How does a binder hold a greasy patch of helix that has acids at its edges? It has to cover the nonpolar surface closely while leaving each carboxylate either water or a polar partner. That is the problem posed by this site on a STAS/SEC14 domain-containing protein from the Patescibacteria group, and our binder is a nanobody. However plausible they look, the structures and binding effects that follow are all computed, and none is measured.

The target sequence is: MSKDDKNLDIKVGAGNILNLTIAGDISGSNMAKLTEWIQEVKQSILDLHKKTGDRVLCLVDITGLEKYDPEAITILADMMKENEPHIKKTATFGGSKYVVLAEDVVVALSGRKNLKGFEKKEKALAWLNGEDEAAEADPEVEL

The starting nanobody, numbered sequentially along its chain, is: DVQLQASGGGSVQAGGSLRLSCVASQNLSSAFFLGWYRQVPGSQRERVALIFLDRTVYAGSVEGRFTISRDNAKNSIYLQMNNLKPEDSAVYYCRAAIEGDYWGQGTQVTVSS

Computed backbone of the complex, before any changes:
């Protein structure tokens, strides 16, 4: 339950989209809070998946992310990887240039192909709601 | 301010090998990210391999054929490329994050069939 300590937040929004916020300073002594928050995110995904019977759409607001330790990036990537079986798509938005490397690393380390970064919330939402409407033919498996 | 100098590119027949090198102007022992990317003209630069802290990740198209490594004593990052294919032809760029995010100037790899 948020006490309006706004840096690490979880809300279910319109369309049963899970809205996550990662903001502020996720380094040093704040790493314990990040680890606790990640467990709450995992539980929220499981609960929403059970409620809806569908894989979860996830929207992550990183507009306010100011500082991070490299270890925080590995922890977030592990979370993204671990949660993948219950996620249809994850879109992030709002990353600054100081966060761009972190986003690229999270995508790479998680191994997810359904995780994508956007500059603006509107484009992130559009992708979550629309870009998967085109059915893909059986793609060739890359070994 | 870190400068990265990439080298080791060249022309090779399919099935051959090349070793790319990237030398940094500063000590790499504190770098938390080291990577190789490649770009074909008209396409976006793509991630090939990276080392992030104690983890190593490869693009699926190169896994099992390419190996990224570091030698902190020589301030160097390497990409060993084996069993090269024509589709591996690209400009290869090294990248390092230390106090900032730095890129090498690129080295051309051309693989003929």
């Amino acid at each position: 339950m948020s006490k309006d300590d706004k840096n690490l937040d979880i809300k279910v929004g319109a369309g049963n989209i899970l809205n996550l916020t990662i903001a502020g300073d996720i380094s040093g002594s704040n790493m314990a809070k990040l680890t606790e928050w990640i467990q709450e995110v995992k539980q929220s995904i499981l609960d929403l998946h059970k409620k809806t019977g569908d894989r979860v759409l996830c929207l992550v607001d990183i507009t306010g992310l100011e500082k991070y330790d490299p270890e925080a990036i590995t922890i977030l990537a592990d979370m993204m990887k671990e949660n993948e079986p219950h996620i249809k798509k994850t879109a992030t938005f709002g990353g600054s240039k100081y966060v761009v490397l972190a986003e690229d690393v999270v995508v790479a380390l998680s191994g997810r192909k359904n995780l994508k970064g956007f500059e603006k919330k509107e484009k992130a939402l559009a992708w979550l709601n629309g870009e998967d409407e085109a059915a893909e033919a059986d793609p060739e498996v890359e070994l | 301010d870190v400068q990265l100098q990439a080298s080791g590119g060249g022309s090779v027949q399919a099935g051959g090998s090349l070793r790319l090198s990237c030398v940094a102007s500063q000590n790499l022992s504190s770098a938390f990210f080291l990577g190789w990317y490649r770009q074909v003209p008209g396409s976006q630069r793509e991630r090939v391999a990276l080392i992030f802290l104690d983890r190593t990740v490869y693009a699926g198209s190169v896994e099992g054929r390419f190996t990224i490594s570091r030698d902190n004593a020589k301030n160097s990052i390497y990409l060993q490329m084996n069993n090269l294919k024509p589709e591996d032809s690209a400009v290869y760029y090294c990248r390092a994050a230390i106090e900032g995010d730095y890129w090498g100037q690129g080295t051309q790899v051309t693989v003929s069939s």

The target's patch is built from P70, I73, L101, V105, A108 and L109, and its acids are D78 and D104. The nanobody covers the patch with F32 and F33 from CDR1 and with F52, L53 and V57 from CDR2. Its R55, also in CDR2, forms a salt bridge with target D78, while its CDR3 residue R95 and framework residues Y37 and R47 converge on target D104.

What verdict describes the predicted effect on binding of F33→W with F52→Y? Decline. In the starting binder, F33 lies against target L101 and V105, and F52 spans target P70, I73, T74, V105 and L109. The mutant cannot be placed reliably on the target. A larger ring may crowd the patch, or a hydroxyl may be costly to bury, but we cannot tell which.

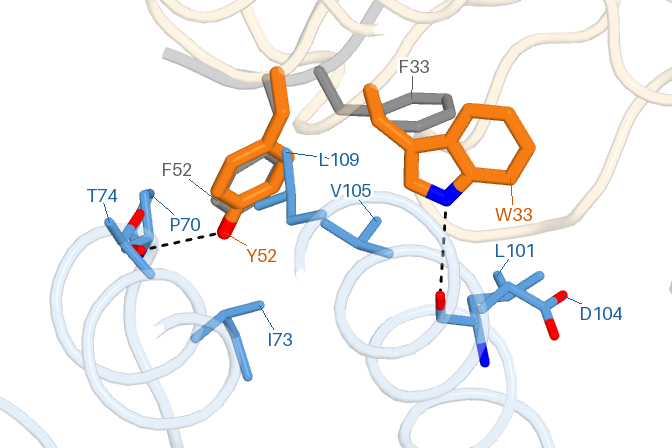
Binder F33→W and F52→Y appear near target P70, I73, L101 and V105, with old side chains gray, new ones orange and target residues blue. In every panel, a dashed line is a polar contact in that particular model; some don't hold up in repeat predictions, and the text doesn't count them.

Would you rate L28→I with F32→L, both in CDR1, as positive, negative or null for affinity? Positive, by prediction. Position 28 makes no lasting contact with either side chain. At 32, the leucine keeps target L101 and trades P70 for I73. Binder D101, in CDR3, now meets target L101, although binder Y37 and R47 lose their bonds to target D104, and F52 leaves target T74. The smaller leucine may let the loops settle better, though isoleucine could also help from within the fold. Both mutations carry forward.

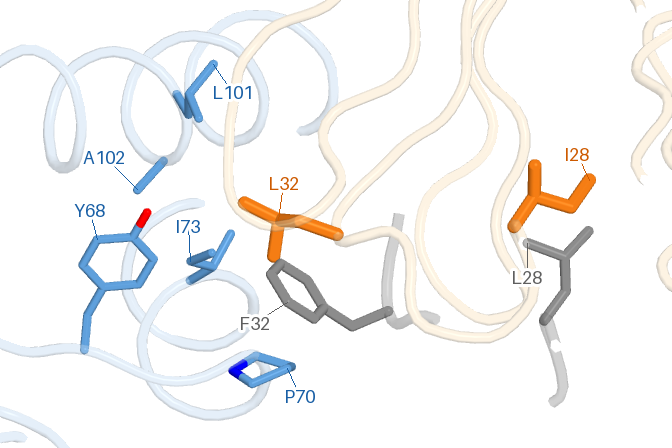
Binder L28→I and F32→L are shown with target Y68, P70, I73, L101 and A102.

Does L32→N with R95→K give better affinity than the best design so far? No, far poorer predicted affinity. The asparagine leaves target I73 and L101 for P70. The lysine keeps a positive charge but loses the salt bridge to target D104, only grazing L101, and binder A97 and D101 come off that leucine too. A polar amide probably suits this greasy spot badly, and lysine may lack the reach and geometry of arginine.

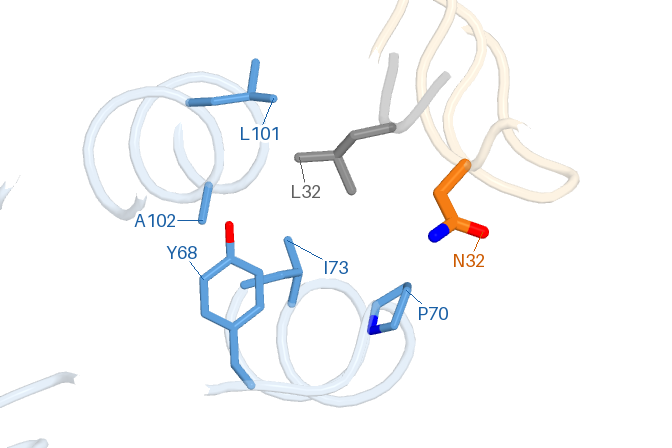
Binder L32→N is shown among target P70, I73 and L101.

Is L53→E with V57→A, both in CDR2, an upgrade? Yes, a predicted upgrade. The glutamate rests on target P70 as the leucine did, with no new salt bridge. The alanine keeps target A108 and gives up L109, and binder L50 now reaches A108 as well. Perhaps the smaller side chain lets CDR2 sit closer while the glutamate turns its charge to water, but neither mutation is tested alone. Both join the best design so far.

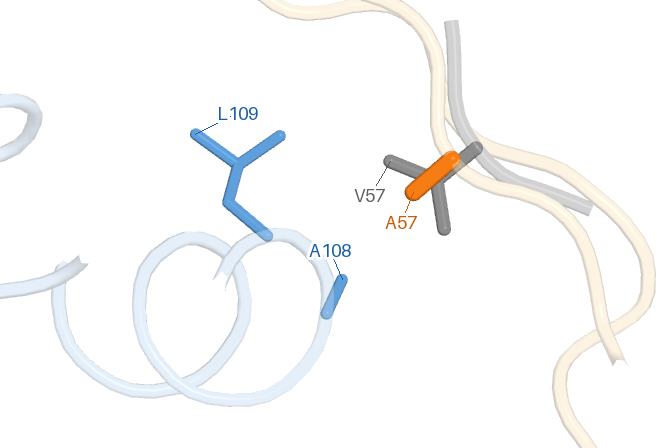
Binder V57→A is shown beside target A108 and L109.

Does F52→H with R55→Y sacrifice binding strength? Yes, a great deal of it, as modelled. Binder F52 had covered target P70, I73, V105 and L109, while R55 paired with target D78 and lay along L109. No dependable arrangement emerges for the mutant. Histidine is a more polar cover for that surface, and tyrosine cannot supply the charge, so either could be responsible.

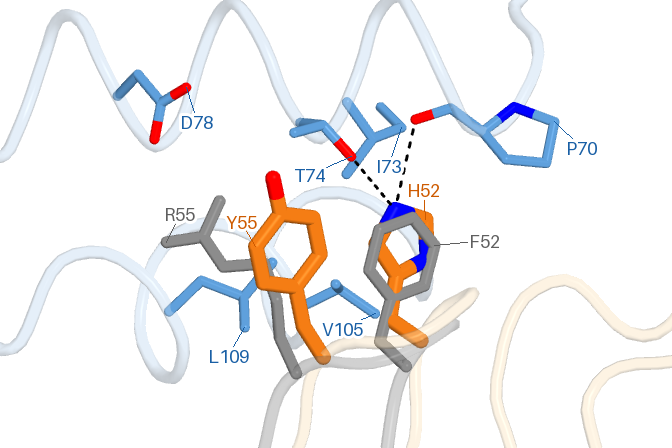
Binder F52→H and R55→Y are shown with target P70, I73, D78, V105 and L109.

What is expected of binding after L32→V with L50→F? Decline, and a steep one. In the best design so far, binder L32 touches target L101 and binder L50 touches target A108. The mutant's position is uncertain, so we can only infer that valine falls short of its partner or that phenylalanine overfills the space.

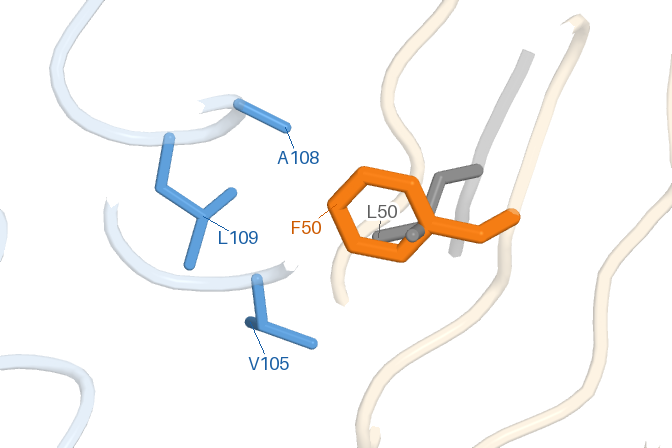
Binder L50→F is shown near target V105, A108 and L109.

Is L32→V with L50→E positive, negative or null? Strongly negative for predicted affinity. The same contacts with target L101 and A108 are at stake, and again the complex is unresolved. A carboxylate against alanine would plausibly lose water and gain no partner. Since this mutant shares its valine with the previous one, however, we cannot pin either result on position 50.

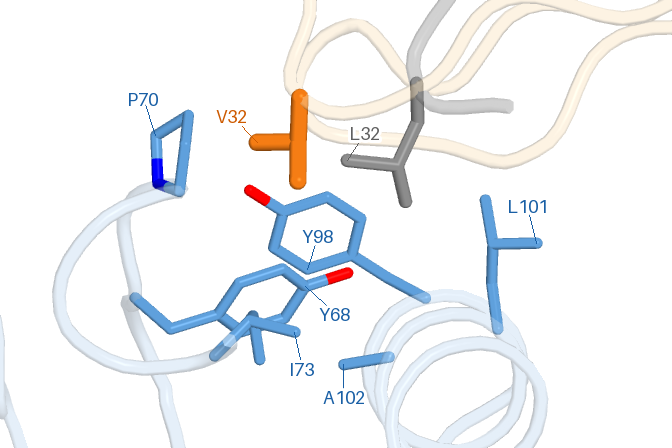
Binder L32→V is shown with target Y68, I73, Y98 and L101.

Does R95→S with G100→Q, both in CDR3, improve on the best design so far? No, computed affinity is poorer. The serine loses the salt bridge to target D104 and merely brushes L101. Where the glycine had skimmed target L101, the glutamine makes a backbone hydrogen bond with target Y68 and leans on Y98, and the nanobody sits differently. These new contacts apparently do not repay what is lost.

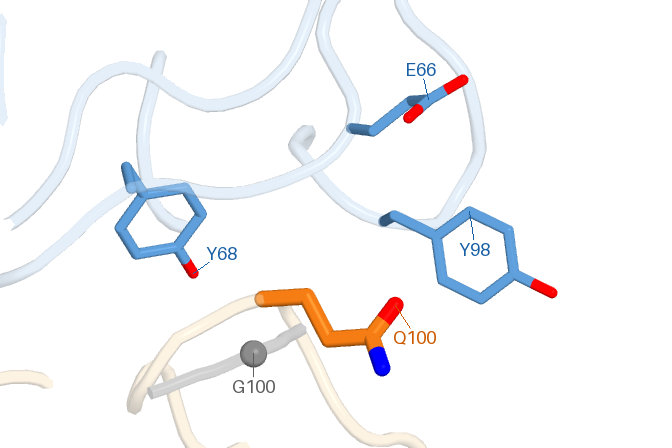
Binder G100→Q is shown near target E66, Y68 and Y98, with the old binder laid onto the new pose.

Is R55→L with G100→H an upgrade? No, a large predicted downgrade, with no trustworthy placement on the target. Leucine could in principle keep the arginine's nonpolar contact with target L109, but it cannot pair with D78. Histidine adds bulk where glycine only just reached target L101, and it may also restrict the loop.

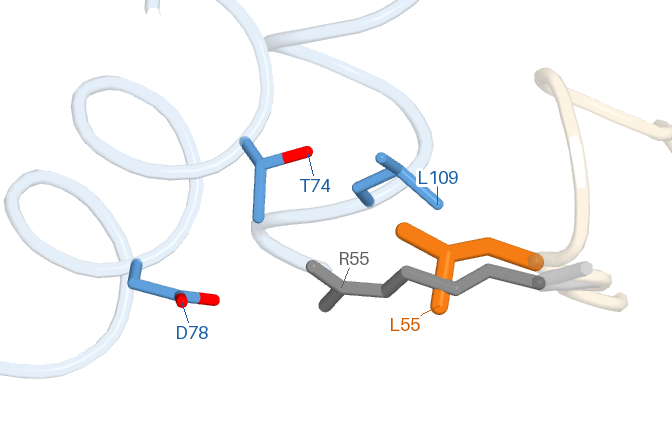
Binder R55→L is shown near target T74, D78 and L109, with the mutant laid onto the earlier design's pose.

Does F33→I with R55→S cost binding strength? Yes, the expected cost is heavy. The ring of binder F33 had lain across target L101, D104 and V105, and R55 had joined target D78 and L109. We have no reliable view of the new contacts, but the mutant gives up both a broad flat face and a charge, which probably loosens separate parts of the interface at once.

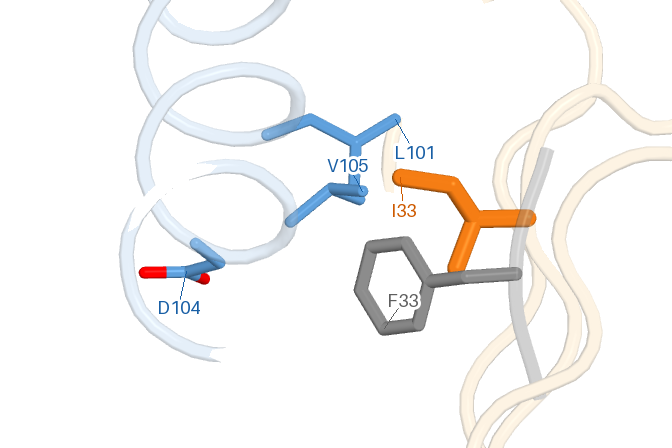
Binder F33→I is shown against target L101, D104 and V105.

Which word sums up binding after G100→I with D101→F? Decline, predicted to be severe. Binder G100 had lightly touched target L101, and binder D101 had rested against it. Greasier side chains might seem a natural match for a leucine, yet the mutant finds no convincing fit. The shape of CDR3 may depend on the glycine or the aspartate, though the contacts cannot tell us.

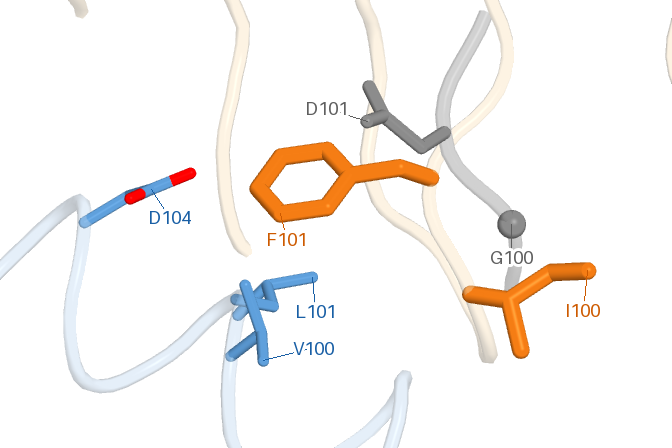
Binder G100→I and D101→F are shown with target V100, L101 and D104.

How would you rate L32→M with R55→E for affinity? Very negative, according to the prediction, and the binding geometry is left in doubt. Methionine offers target L101 a longer, more flexible chain than leucine did. Glutamate puts a negative charge where arginine had paired with target D78. Repulsion is the readier explanation, although methionine may contribute.

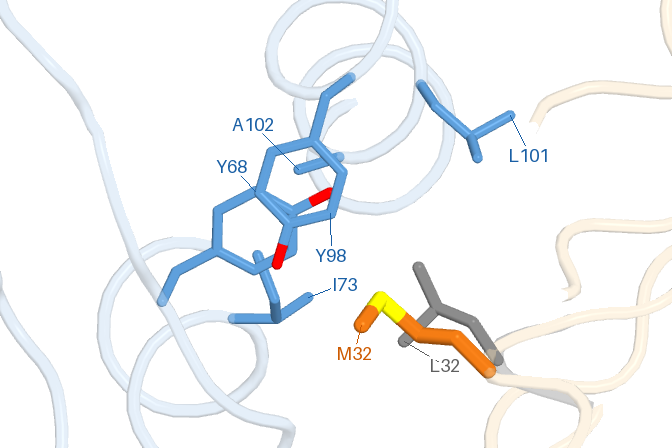
Binder L32→M is shown among target Y68, I73, Y98 and L101.

Does restoring the starting residues through L32→F and E53→L give better affinity? No, modelled affinity is poorer. The phenylalanine reaches target Y68, I73 and A102 as well as the L101 that leucine touched, and position 53 stays on target P70. Meanwhile binder R55 slips off target L109. Touching more of the target need not mean fitting it better, and the result suggests that at least one of L32 and E53 earns its place.

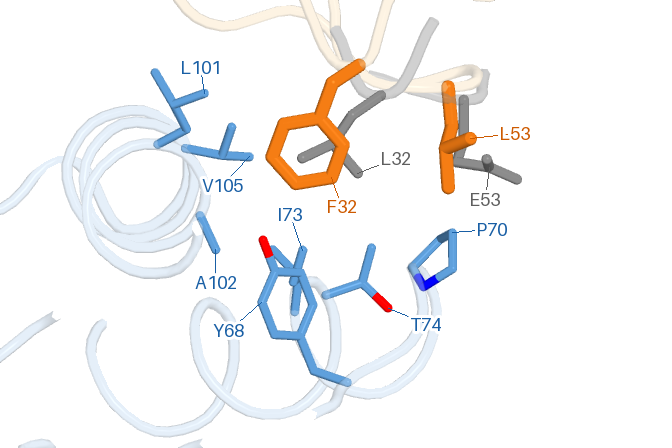
Binder L32→F and E53→L are shown with target Y68, P70, I73, L101 and A102.

Is F33→Y with E53→W an upgrade? No, it is computed to be a major downgrade. The tyrosine keeps target L101 and V105 but loses D104, and the tryptophan spreads from target P70 onto E71 and T74. The whole nanobody shifts: its L32 and A97 leave target L101, its F52 trades target L109 for T74, and its L32 and R47 pick up target P70 and L143, respectively. The added bulk seems to lever it away from the nonpolar patch.

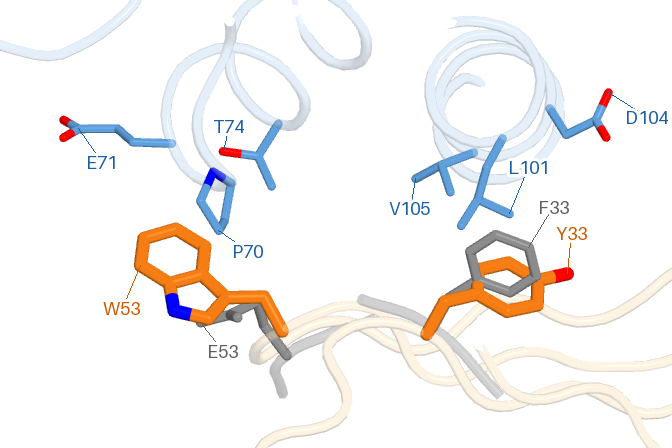
Binder F33→Y and E53→W are shown with target P70, E71, T74, L101, D104 and V105.

Does L32→F with F52→H sacrifice strength? Yes, predicted strength falls sharply. The phenylalanine adds target Y68 and P70 to L101. The histidine keeps the old ring's partners and adds hydrogen bonds to target T74 and the backbone of P70, while binder L50 replaces R55 against target L109. These contacts do not explain so large a fall. One possibility is that the new hydrogen bonds fail to repay the cost of stripping water from histidine.

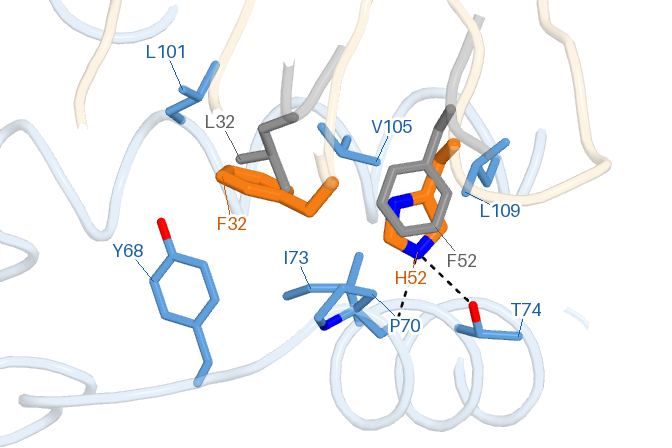
Binder L32→F and F52→H are shown with target Y68, P70, T74, L101 and L109.

What, follows for binding from L50→D with R55→V? Decline, expected to be large. Binder L50 had met target A108, and R55 had met D78 and L109, whereas the mutant has no well-defined seat. The chemistry looks mismatched at both positions, with a charge offered to a methyl group and a hydrocarbon offered to an acid.

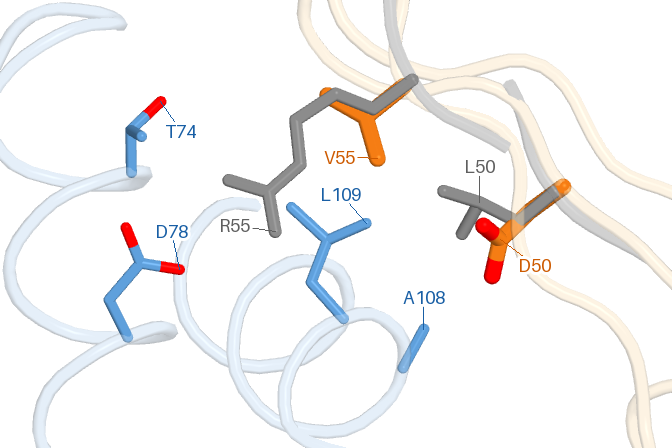
Binder L50→D and R55→V are shown near target D78, A108 and L109, with the mutant laid onto the earlier design's pose.

Is F33→V with A97→V positive, negative or null for affinity? Decidedly negative, as computed. At 97, valine touches target L101 as alanine did. At 33, it hardly reaches target L101 and V105, which the ring had covered along with D104, and binder D101 loses target L101 as well. Binder Y37 and R47 regain their bonds to target D104, but these apparently cannot make up for the lost packing.

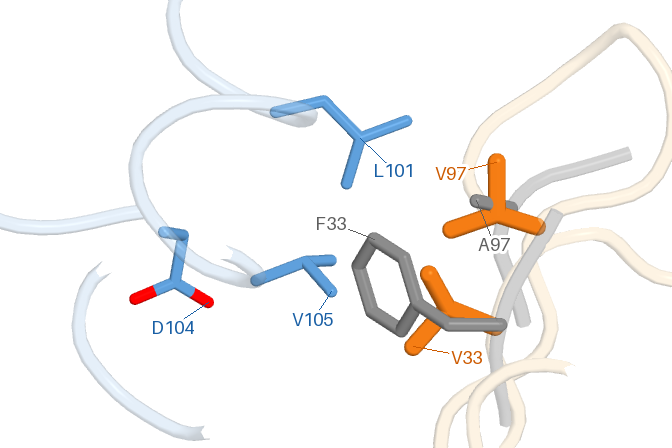
Binder F33→V and A97→V are shown against target L101, D104 and V105.

Does F33→I with D101→S give better affinity than the best design so far? No, much poorer predicted affinity. The isoleucine keeps target L101 and V105 but not D104. The serine only skims target L101, where the aspartate had rested, and binder L32 loses that leucine altogether. Binder Y37 and R47 again bond to target D104 without rescuing the design, which suggests that enclosing target L101 matters more.

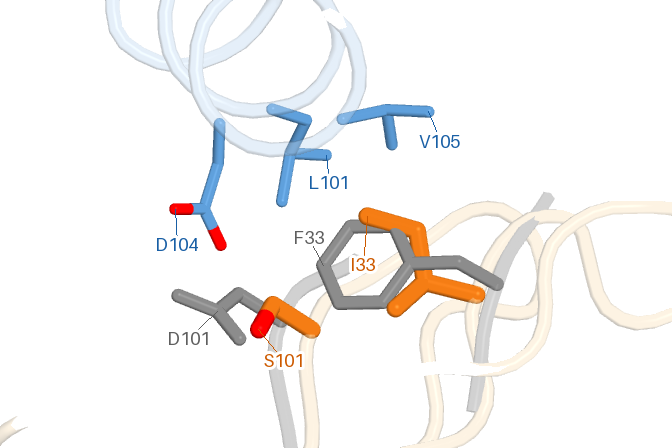
Binder F33→I and D101→S are shown beside target L101, D104 and V105.

The best design overall therefore carries L28→I, F32→L, L53→E and V57→A. It is predicted to bind far better than the starting nanobody, and its interface is modelled with confidence.

Its sequence is: DVQLQASGGGSVQAGGSLRLSCVASQNISSALFLGWYRQVPGSQRERVALIFEDRTAYAGSVEGRFTISRDNAKNSIYLQMNNLKPEDSAVYYCRAAIEGDYWGQGTQVTVSS

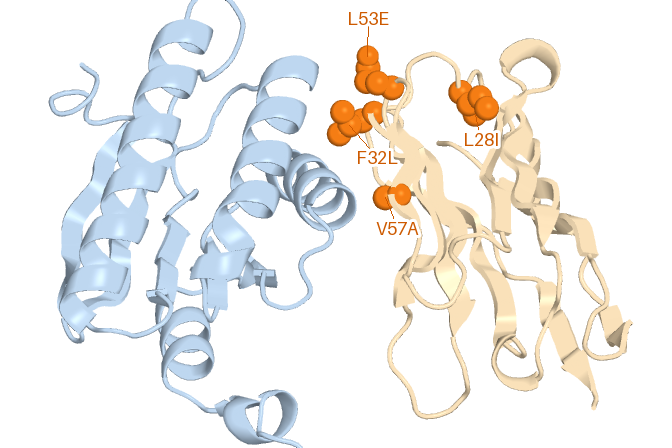
The whole final complex is shown with the target pale blue, the binder pale orange and the side chains that differ from the start as orange spheres.

So what does this target want from a binder? The predictions favor a close nonpolar cover with an arginine for each acid. Phenylalanines at binder positions 33 and 52 carry the middle, the first over target L101 and V105 and the second over P70, I73, V105 and L109. Binder R55 pairs with target D78, and binder R95 with target D104. Around them, modest side chains fare best: binder L32, A97 and D101 gather on target L101, with glycine kept at 100, while binder L50 and A57 meet target A108 and binder E53 rests on target P70.

Because the mutations come in pairs, the preference at any one position remains an inference. Still, the predictions argue against replacing either arginine, resizing either central ring or making it more polar, putting charge or bulk at position 50, and enlarging position 100. They also give little reward for extra hydrogen bonds in mutants that give up a salt bridge or part of the nonpolar cover.